Q: A tryptophan stands out among the leucines and basic residues of this site on an insertion element IS402-like domain-containing protein from Burkholderiaceae.

The target sequence is: MNTSASKSRPHSPPNSDLTDEQWHRIVPLLPEMKEHGPRRGRPSIDIRWVVNSVMWVLHARAPWSAMPEHYPPYQTAHRYYLRWKKSGVLADIVLTLFGSDAIMDRPVTRRSAA

The starting minibinder, of 69 residues, is: MLSKGEKKREELLEKYKKKGVSIEMLINIFDQDFERKNPNPTDEEKEKFYEKAIKKTEKEYKEIVKKLQ

Predicted complex (target, then binder):
């Protein structure tokens, strides 16, 4: 609460979590979002949060067990990762987010300005 | 500070970044599998792994670009 020690921190947050725009772009790729009917608003697990955890692990290049505690249990995240990797969903997610219109070191005008 | 294998990884990432393509997250997927199966790899093993990973990434990228067109 107060200043304990050094409040500090805004060392940058781990910005691997999806923005709303990124999330909306990958929802159609996720089989888990289709089966439980988002019209009920009741998924059995927060799939966006699972995706966030997988992105953290890949970005950090870390063991699953080193994943921060605010993410889902690491065994759950790892299970979704393996499922998505085998089905090709994981590659689709990564290329959708970073492949065709994510030109990192250059302005977006590089390939597509559009 | 970077091992020879890590330098090779960075070279591959830079090579594709110069072509306007980011393959880092695909390579990180392969890193996860490699490091789980090969704890403490030698620099030569890492270098060989990244050479194979680039070929896989090129294949997957080509297929996905084809789907997007």
């Amino acid at each position: 609460m107060n200043t304990s020690a050094s409040k500090s921190r805004p060392h940058s947050p781990p910005n691997s979590d999806l923005t709303d725009e990124q999330w909306h772009r990958i929802v159609p790729l996720l089989p888990e979002m289709k089966e439980h009917g988002p019209r009920r608003g009741r998924p059995s697990i927060d799939i966006r949060w699972v995706v966030n955890s997988v992105m953290w692990v890949l970005h950090a290049r870390a063991p699953w067990s080193a994943m921060p505690e605010h993410y889902p249990p690491y065994q759950t995240a790892h299970r979704y990762y393996l499922r998505w990797k085998k089905s090709g969903v994981l590659a689709d997610i990564v290329l959708t987010l970073f492949g065709s219109d994510a030109i990192m070191d250059r302005p977006v005008t590089r390939r597509s300005a559009a | 500070m970077l091992s020879k294998g890590e330098k090779k990884r960075e070279e591959l990432l830079e090579k594709y970044k110069k072509k306007g393509v980011s393959i880092e997250m695909l390579i990180n997927i392969f890193d996860q599998d490699f490091e789980r199966k090969n704890p403490n790899p030698t620099d030569e093993e890492k270098e060989k792994f990244y050479e194979k990973a680039i070929k896989k990434t090129e294949k997957e990228y080509k297929e996905i670009v084809k789907k997007l067109q």

What kind of evidence is there about its variants?

A: All structures and outcomes here are computed predictions, so real binding may differ. Each design makes changes to the parent, the best binder so far, and is compared with it.

Q: What does K to R at position 67 do?

A: In the binder's third helix, K67 forms a salt bridge with target D92. The change is predicted to impair binding severely. No reliable pose emerges, and since the charge is kept, the cause is unclear.

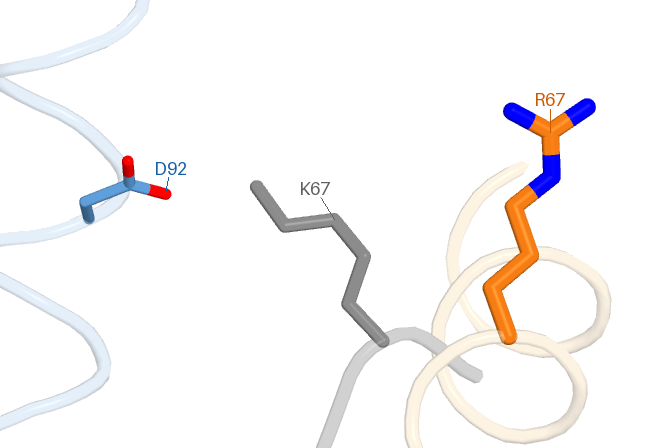
K to R at position 67, overlaid on the parent's pose near target D92, with the old side chain gray, the new one orange and target residues blue. Dashes in these pictures mark polar contacts in a single prediction; the text follows the consensus of the predictions, so the two can differ.

Q: How about Q to V at position 32, E to V at 35 and I to A at 64?

A: In the second helix, Q32 hydrogen bonds to target W64 and the A62 backbone, while E35 has no steady partner. Binder I64 rests on target L95. Predicted affinity increases greatly, and this design becomes the parent. V32 nestles against target V57, L58 and W64, V35 stays free, and A64 only grazes target L95. A nonpolar side chain probably suits the patch around position 32, though no single change can take the credit.

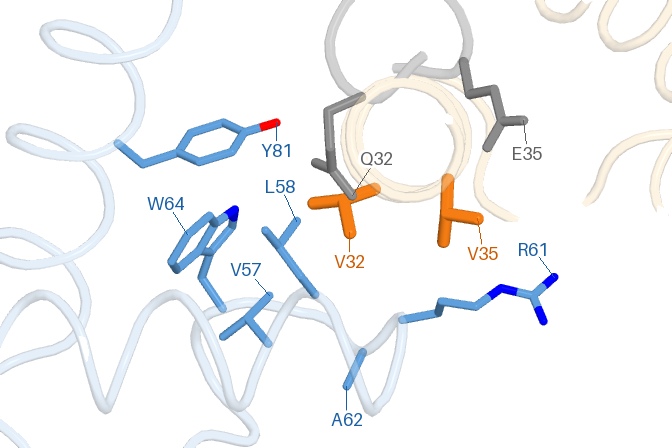
Q to V at position 32 and E to V at 35, with target V57, L58, R61, A62, W64 and Y81.

Q: And R to Q at position 9 with K to Y at 67?

A: Binder R9 lies against target R61 despite their like charges, and K67 pairs with target D92. Together the changes are predicted to be strongly deleterious, leaving the binder's placement uncertain. Losing the salt bridge may outweigh any relief from repulsion.

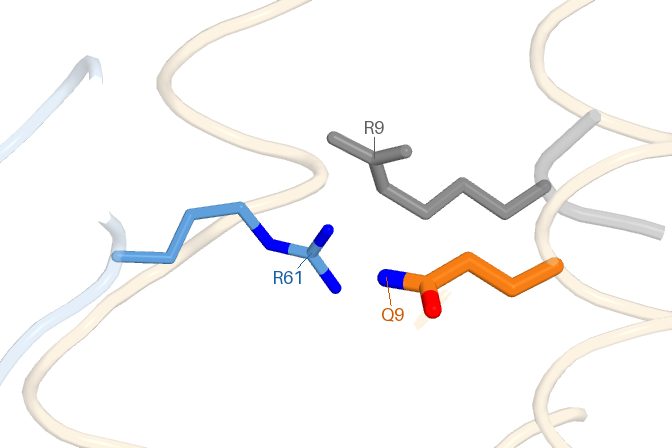
R to Q at position 9, overlaid on the parent's pose beside target R61.

Q: What does K to R at position 67 do in the present parent?

A: K67 still pairs with target D92. Here the change is predicted to improve binding, and it is carried forward. R67 keeps the salt bridge, lies against target G88 and D92, and hydrogen bonds to the G88 backbone. Its broad guanidinium group can serve both partners, but the opposite result in the starting binder suggests that this depends on the surrounding residues.

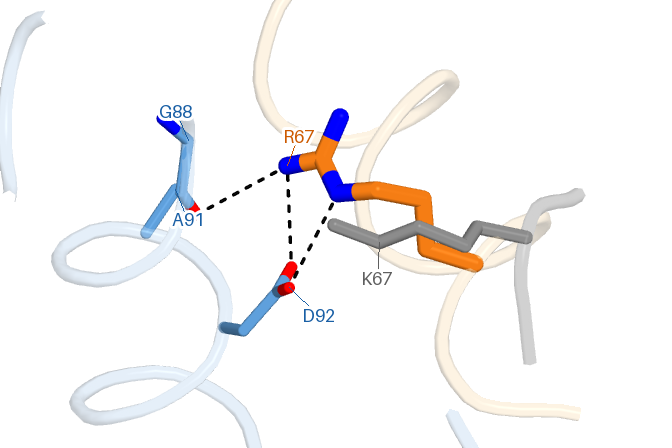
K to R at position 67 near target G88, A91 and D92, with the old binder overlaid on the new pose.

Q: What about R to P at position 36?

A: Binder R36 only brushes target W64 and H78. Predicted affinity decreases sharply, with no dependable pose. Proline lacks a backbone amide hydrogen and may distort the second helix.

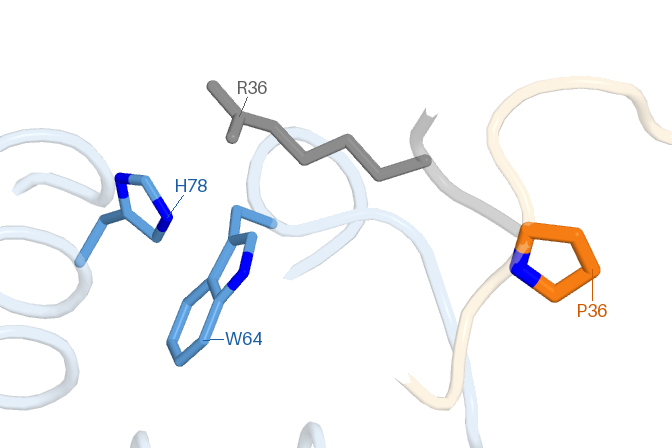
R to P at position 36, overlaid on the parent's pose near target W64 and H78.

Q: Suppose R to P at position 36 comes with E to Q at 60?

A: Binder E60 skims target A91, much as R36 skims target W64 and H78. This pair is also predicted to impair binding severely. The pose is again unresolved, plausibly because of the proline.

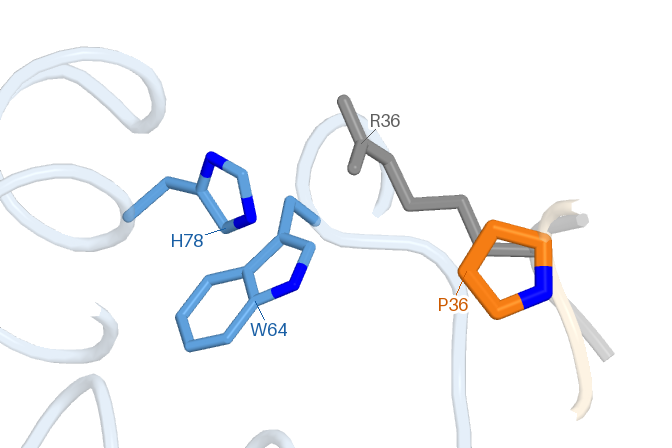
R to P at position 36 in the paired design, overlaid on the parent's pose by target W64 and H78.

Q: What follows from M to V at position 25, D to T at 33 and R to K at 67?

A: M25 sits among target L58, H59, V94 and F98. D33 hydrogen bonds to target Y81 and pairs with K85, and R67 holds target G88 and D92. The combination is predicted to be highly deleterious. No trustworthy pose is available, but the shorter side chains could weaken all three attachments.

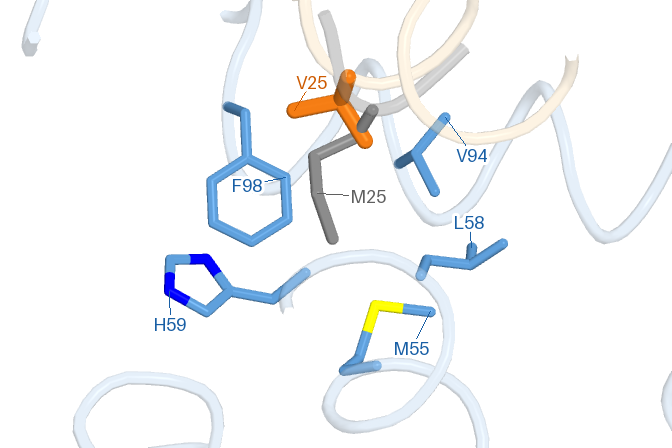
M to V at position 25, overlaid on the parent's pose among target M55, L58, H59, V94 and F98.

Q: And A to S at position 64?

A: Binder A64 touches target A91. The change is predicted to be neutral, so the parent stays. S64 hydrogen bonds to target D92, perhaps only repaying the cost of taking its hydroxyl out of water.

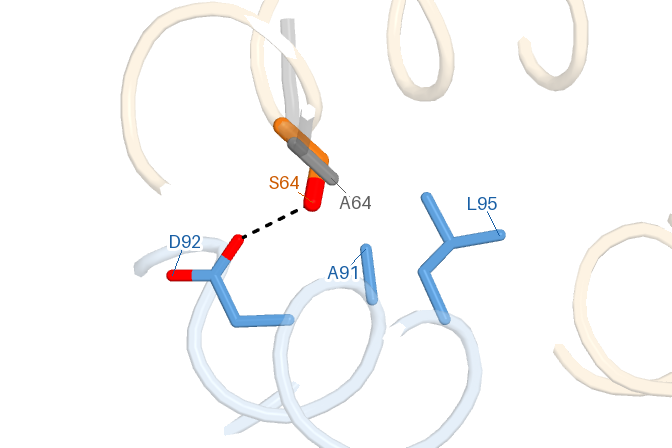
A to S at position 64, with target A91, D92 and L95.

Q: How do R to N at position 36 and Y to F at 61 fare?

A: R36 has only glancing contact with target W64 and H78, and binder Y61 leans on target L95. The pair is predicted to be beneficial and gives the new parent. N36 meets target P63 and hydrogen bonds to the W64 backbone, while F61 keeps the contact with target L95. The short amide seems well matched to that backbone, although its effect cannot be separated from the loss of the tyrosine hydroxyl.

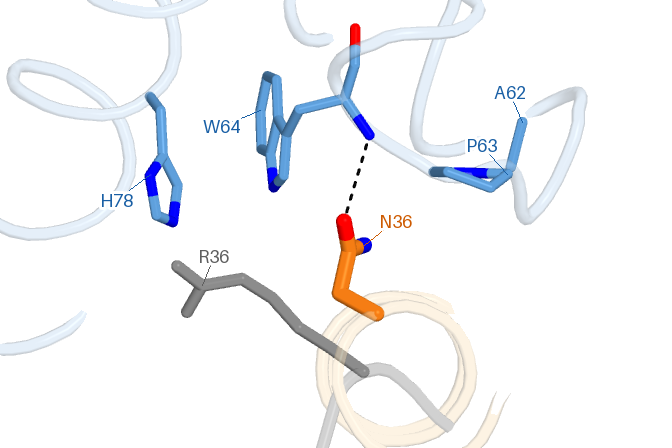
R to N at position 36, with target A62, P63, W64 and H78.

Q: What about G to S at position 20, R to K at 67 and L to K at 68?

A: The backbone of G20, in a binder loop, hydrogen bonds to target S100. R67 engages target G88 and D92, and L68 also touches D92. Predicted affinity decreases steeply. S20 and K67 have no steady partners, K68 scarcely reaches target L95, and binder S22 loses its backbone bond to target G99. Both the loop and the third helix appear to loosen.

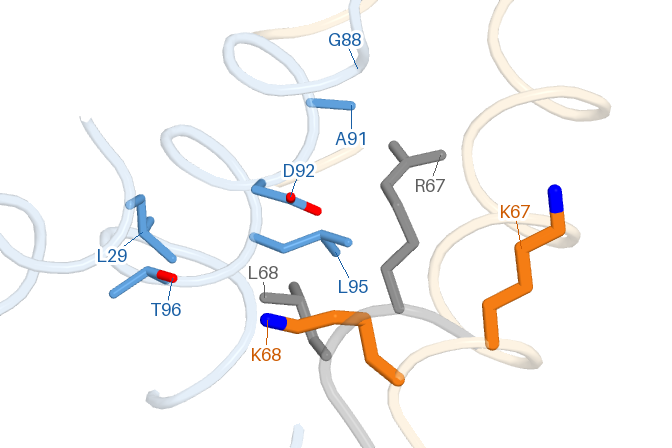
L to K at position 68 and R to K at 67, with target residues including G88, D92 and L95.

Q: And V to R at position 21 with N to Y at 36?

A: V21 rests on target S100, and N36 contacts target P63 and the W64 backbone. These changes are predicted to impair binding greatly. R21 bonds to target H59 and the F98 backbone, and Y36 lies against target W64 and H78. Those gains apparently fail to replace the hydrogen bonds lost from binder N36 and S22.

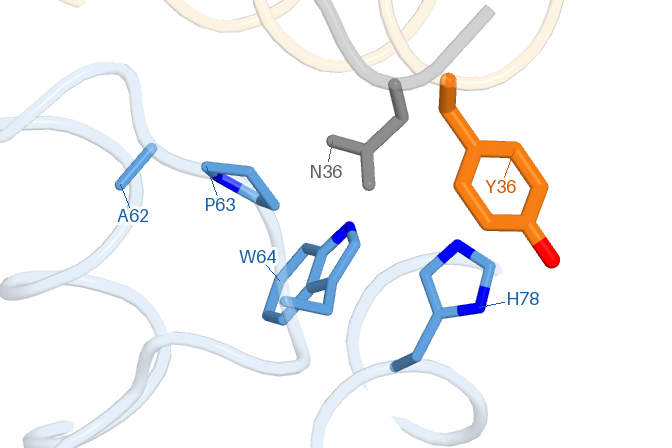
N to Y at position 36, with target A62, P63, W64 and H78.

Q: What happens with E to I at position 60?

A: E60 makes marginal contact with target A91. Predicted affinity is essentially unchanged, and the parent is retained. I60 is just as peripheral, which probably explains the tolerance.

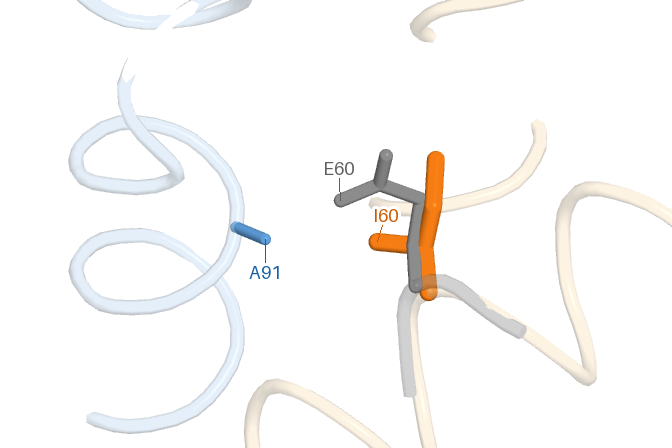
E to I at position 60, beside target A91.

Q: How about N to L at position 28?

A: N28 hydrogen bonds to the backbone of target L58 and lies against R61. The change is predicted to be severely deleterious, and no clear pose results. Leucine is similar in size but its side chain cannot hydrogen bond, suggesting that the amide matters.

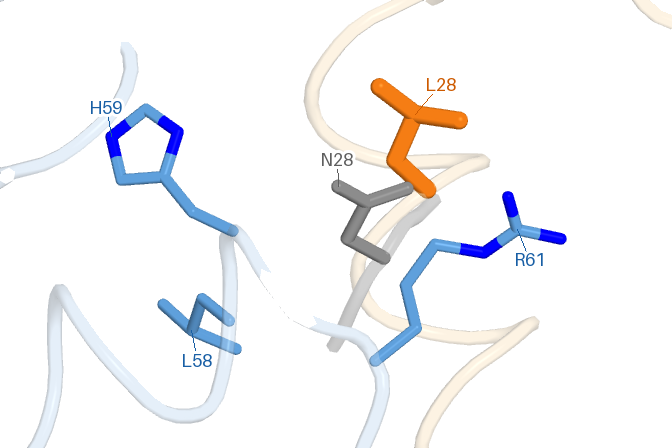
N to L at position 28, overlaid on the parent's pose near target L58, H59 and R61.

Q: What comes of V to R at position 21, V to E at 35 and F to V at 61?

A: In the parent these touch target S100, P63 and L95, respectively. Predicted affinity decreases by a wide margin. R21 reaches target H59 and F98, E35 finds no steady partner, and V61 meets target I103 instead. Lost packing on target P63 and L95 may contribute, as may the missing backbone bond from binder S22 to target G99.

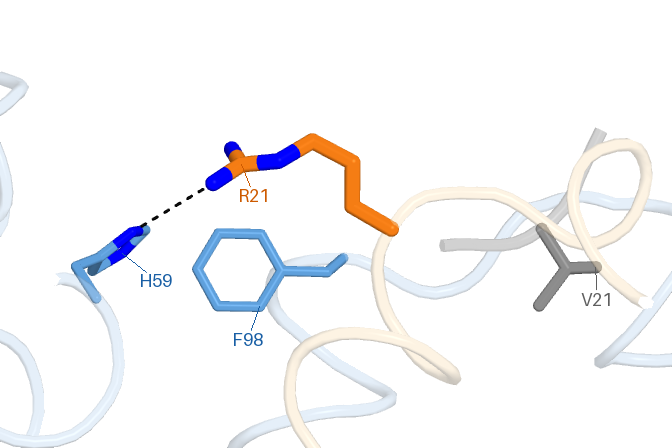
V to R at position 21 near target H59 and F98, with the old binder overlaid on the new pose.

Q: And D to Q at position 31 with E to G at 60?

A: D31 forms a salt bridge with target R61, while E60 grazes target A91. The pair is predicted to impair binding. Q31 still touches and hydrogen bonds to target R61, and G60 has no steady contact. A neutral amide probably holds arginine less well, and glycine may also destabilize the third helix.

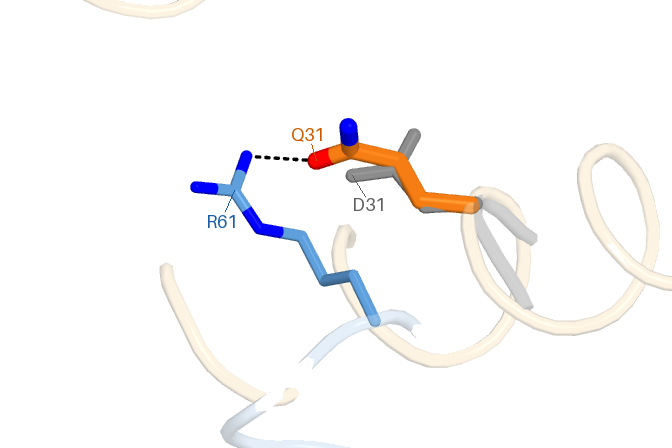
D to Q at position 31, beside target R61.

Q: What about V to A at position 21 with R to K at 67?

A: V21 contacts target S100, and R67 spans target G88 and D92. This design is predicted to be deleterious. Binder A21 and S22 bond to the target's F98 backbone, and the bond to G99 disappears. K67 keeps the salt bridge but loses target G88. Either rearrangement could be responsible.

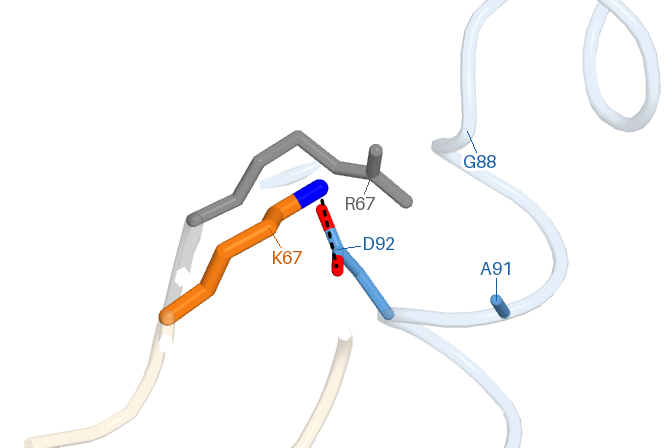
R to K at position 67, with target G88, A91 and D92.

Q: How do I to L at position 29 and D to Y at 31 fare?

A: I29 fits among target L58, Y81, K85 and L90, and D31 pairs with target R61. Predicted affinity decreases greatly. L29 keeps those contacts except K85, while Y31 rests on target R61 without a salt bridge. The lost charge is a plausible cause, possibly compounded by altered packing, as binder V35 and N36 no longer touch target P63.

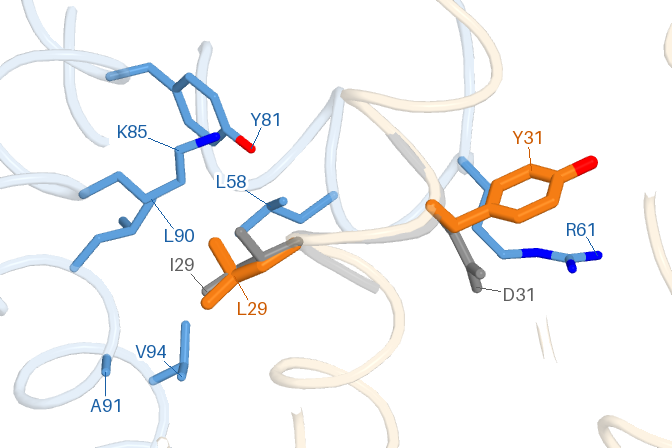
I to L at position 29 and D to Y at 31, with target residues including L58, R61, Y81, K85 and L90.

Q: And N to W at position 28?

A: N28 bonds to the target's L58 backbone and touches R61. Tryptophan is predicted to impair binding severely. It spreads over target L58, H59 and R61, but the hydrogen bond goes, as does binder D31's salt bridge. As with leucine, a nonpolar surface seems a poor substitute for the amide.

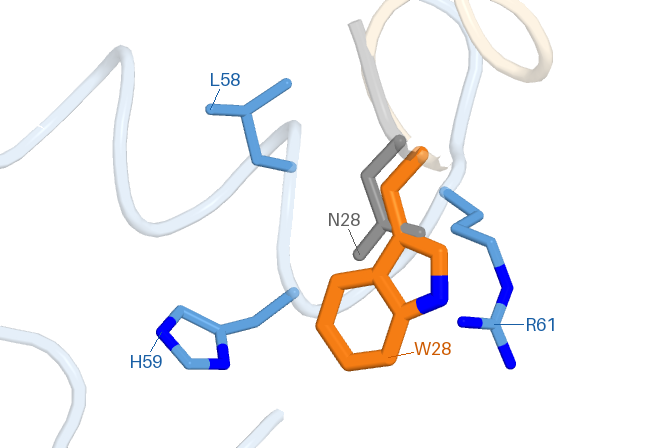
N to W at position 28, with target L58, H59 and R61.

Q: What about S to T at position 22, L to M at 26 and R to Q at 67?

A: S22 shares a backbone hydrogen bond with target G99, L26 rests on target A91 and V94, and R67 holds target G88 and D92. The set is predicted to be neutral and is not kept. The binder shifts: T22 bonds to the target's F98 backbone, M26 meets target L95, and Q67 has no steady partner. New contacts in this pose may offset the loss of arginine.

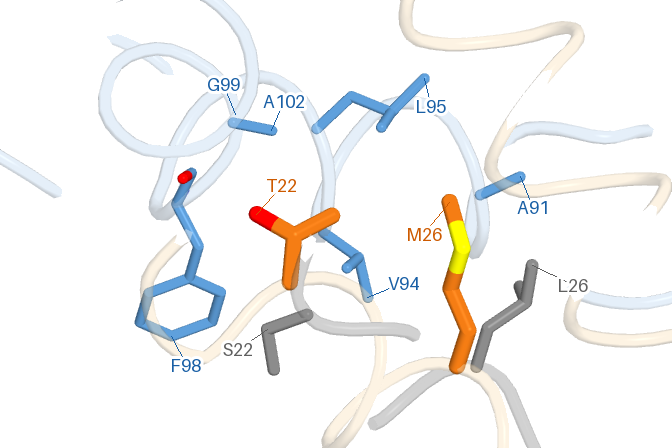
S to T at position 22 and L to M at 26, with target A91, V94, L95, F98, G99 and A102.

Q: Which design is best overall?

A: It combines Q to V at position 32, E to V at 35, R to N at 36, Y to F at 61, I to A at 64 and K to R at 67. Its interface is modelled with confidence, and its predicted affinity is far above that of the starting binder.

Its sequence is: MLSKGEKKREELLEKYKKKGVSIEMLINIFDVDFVNKNPNPTDEEKEKFYEKAIKKTEKEFKEAVKRLQ

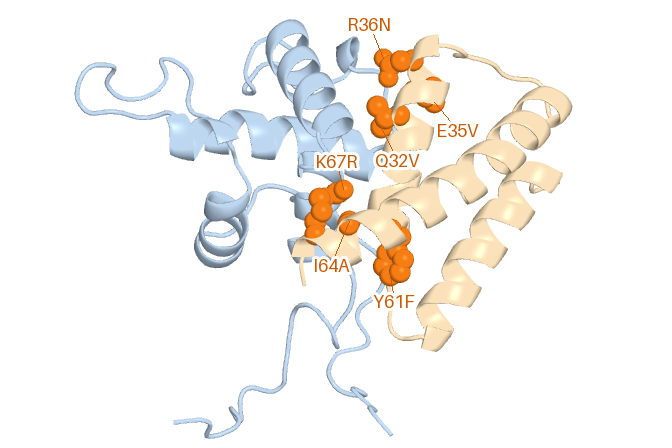
The whole final complex, with the target pale blue, the binder pale orange and side chains that differ from the start as orange spheres.

Q: What does this target want from a binder?

A: The predictions favor a second helix with a nonpolar face, where M25, L26, I29 and V32 cover the target surface around L58, W64, Y81, V94 and F98. Short polar side chains border it: binder N28 and N36 bond to the target's backbone, while D31 and D33 pair with target R61 and K85.

On the flanks, they favor a loop at positions 20 to 22 whose backbone meets target G99 and S100, and an aromatic ring at 61 against target L95. Arginine at 67 suits target G88 and D92, though its benefit depends on context. Binder position 60 tolerates isoleucine, and 64 accepts alanine or serine. The predictions argue against proline at 36, hydrophobic replacements at 28, and combinations that remove the negative charge at 31 or 33.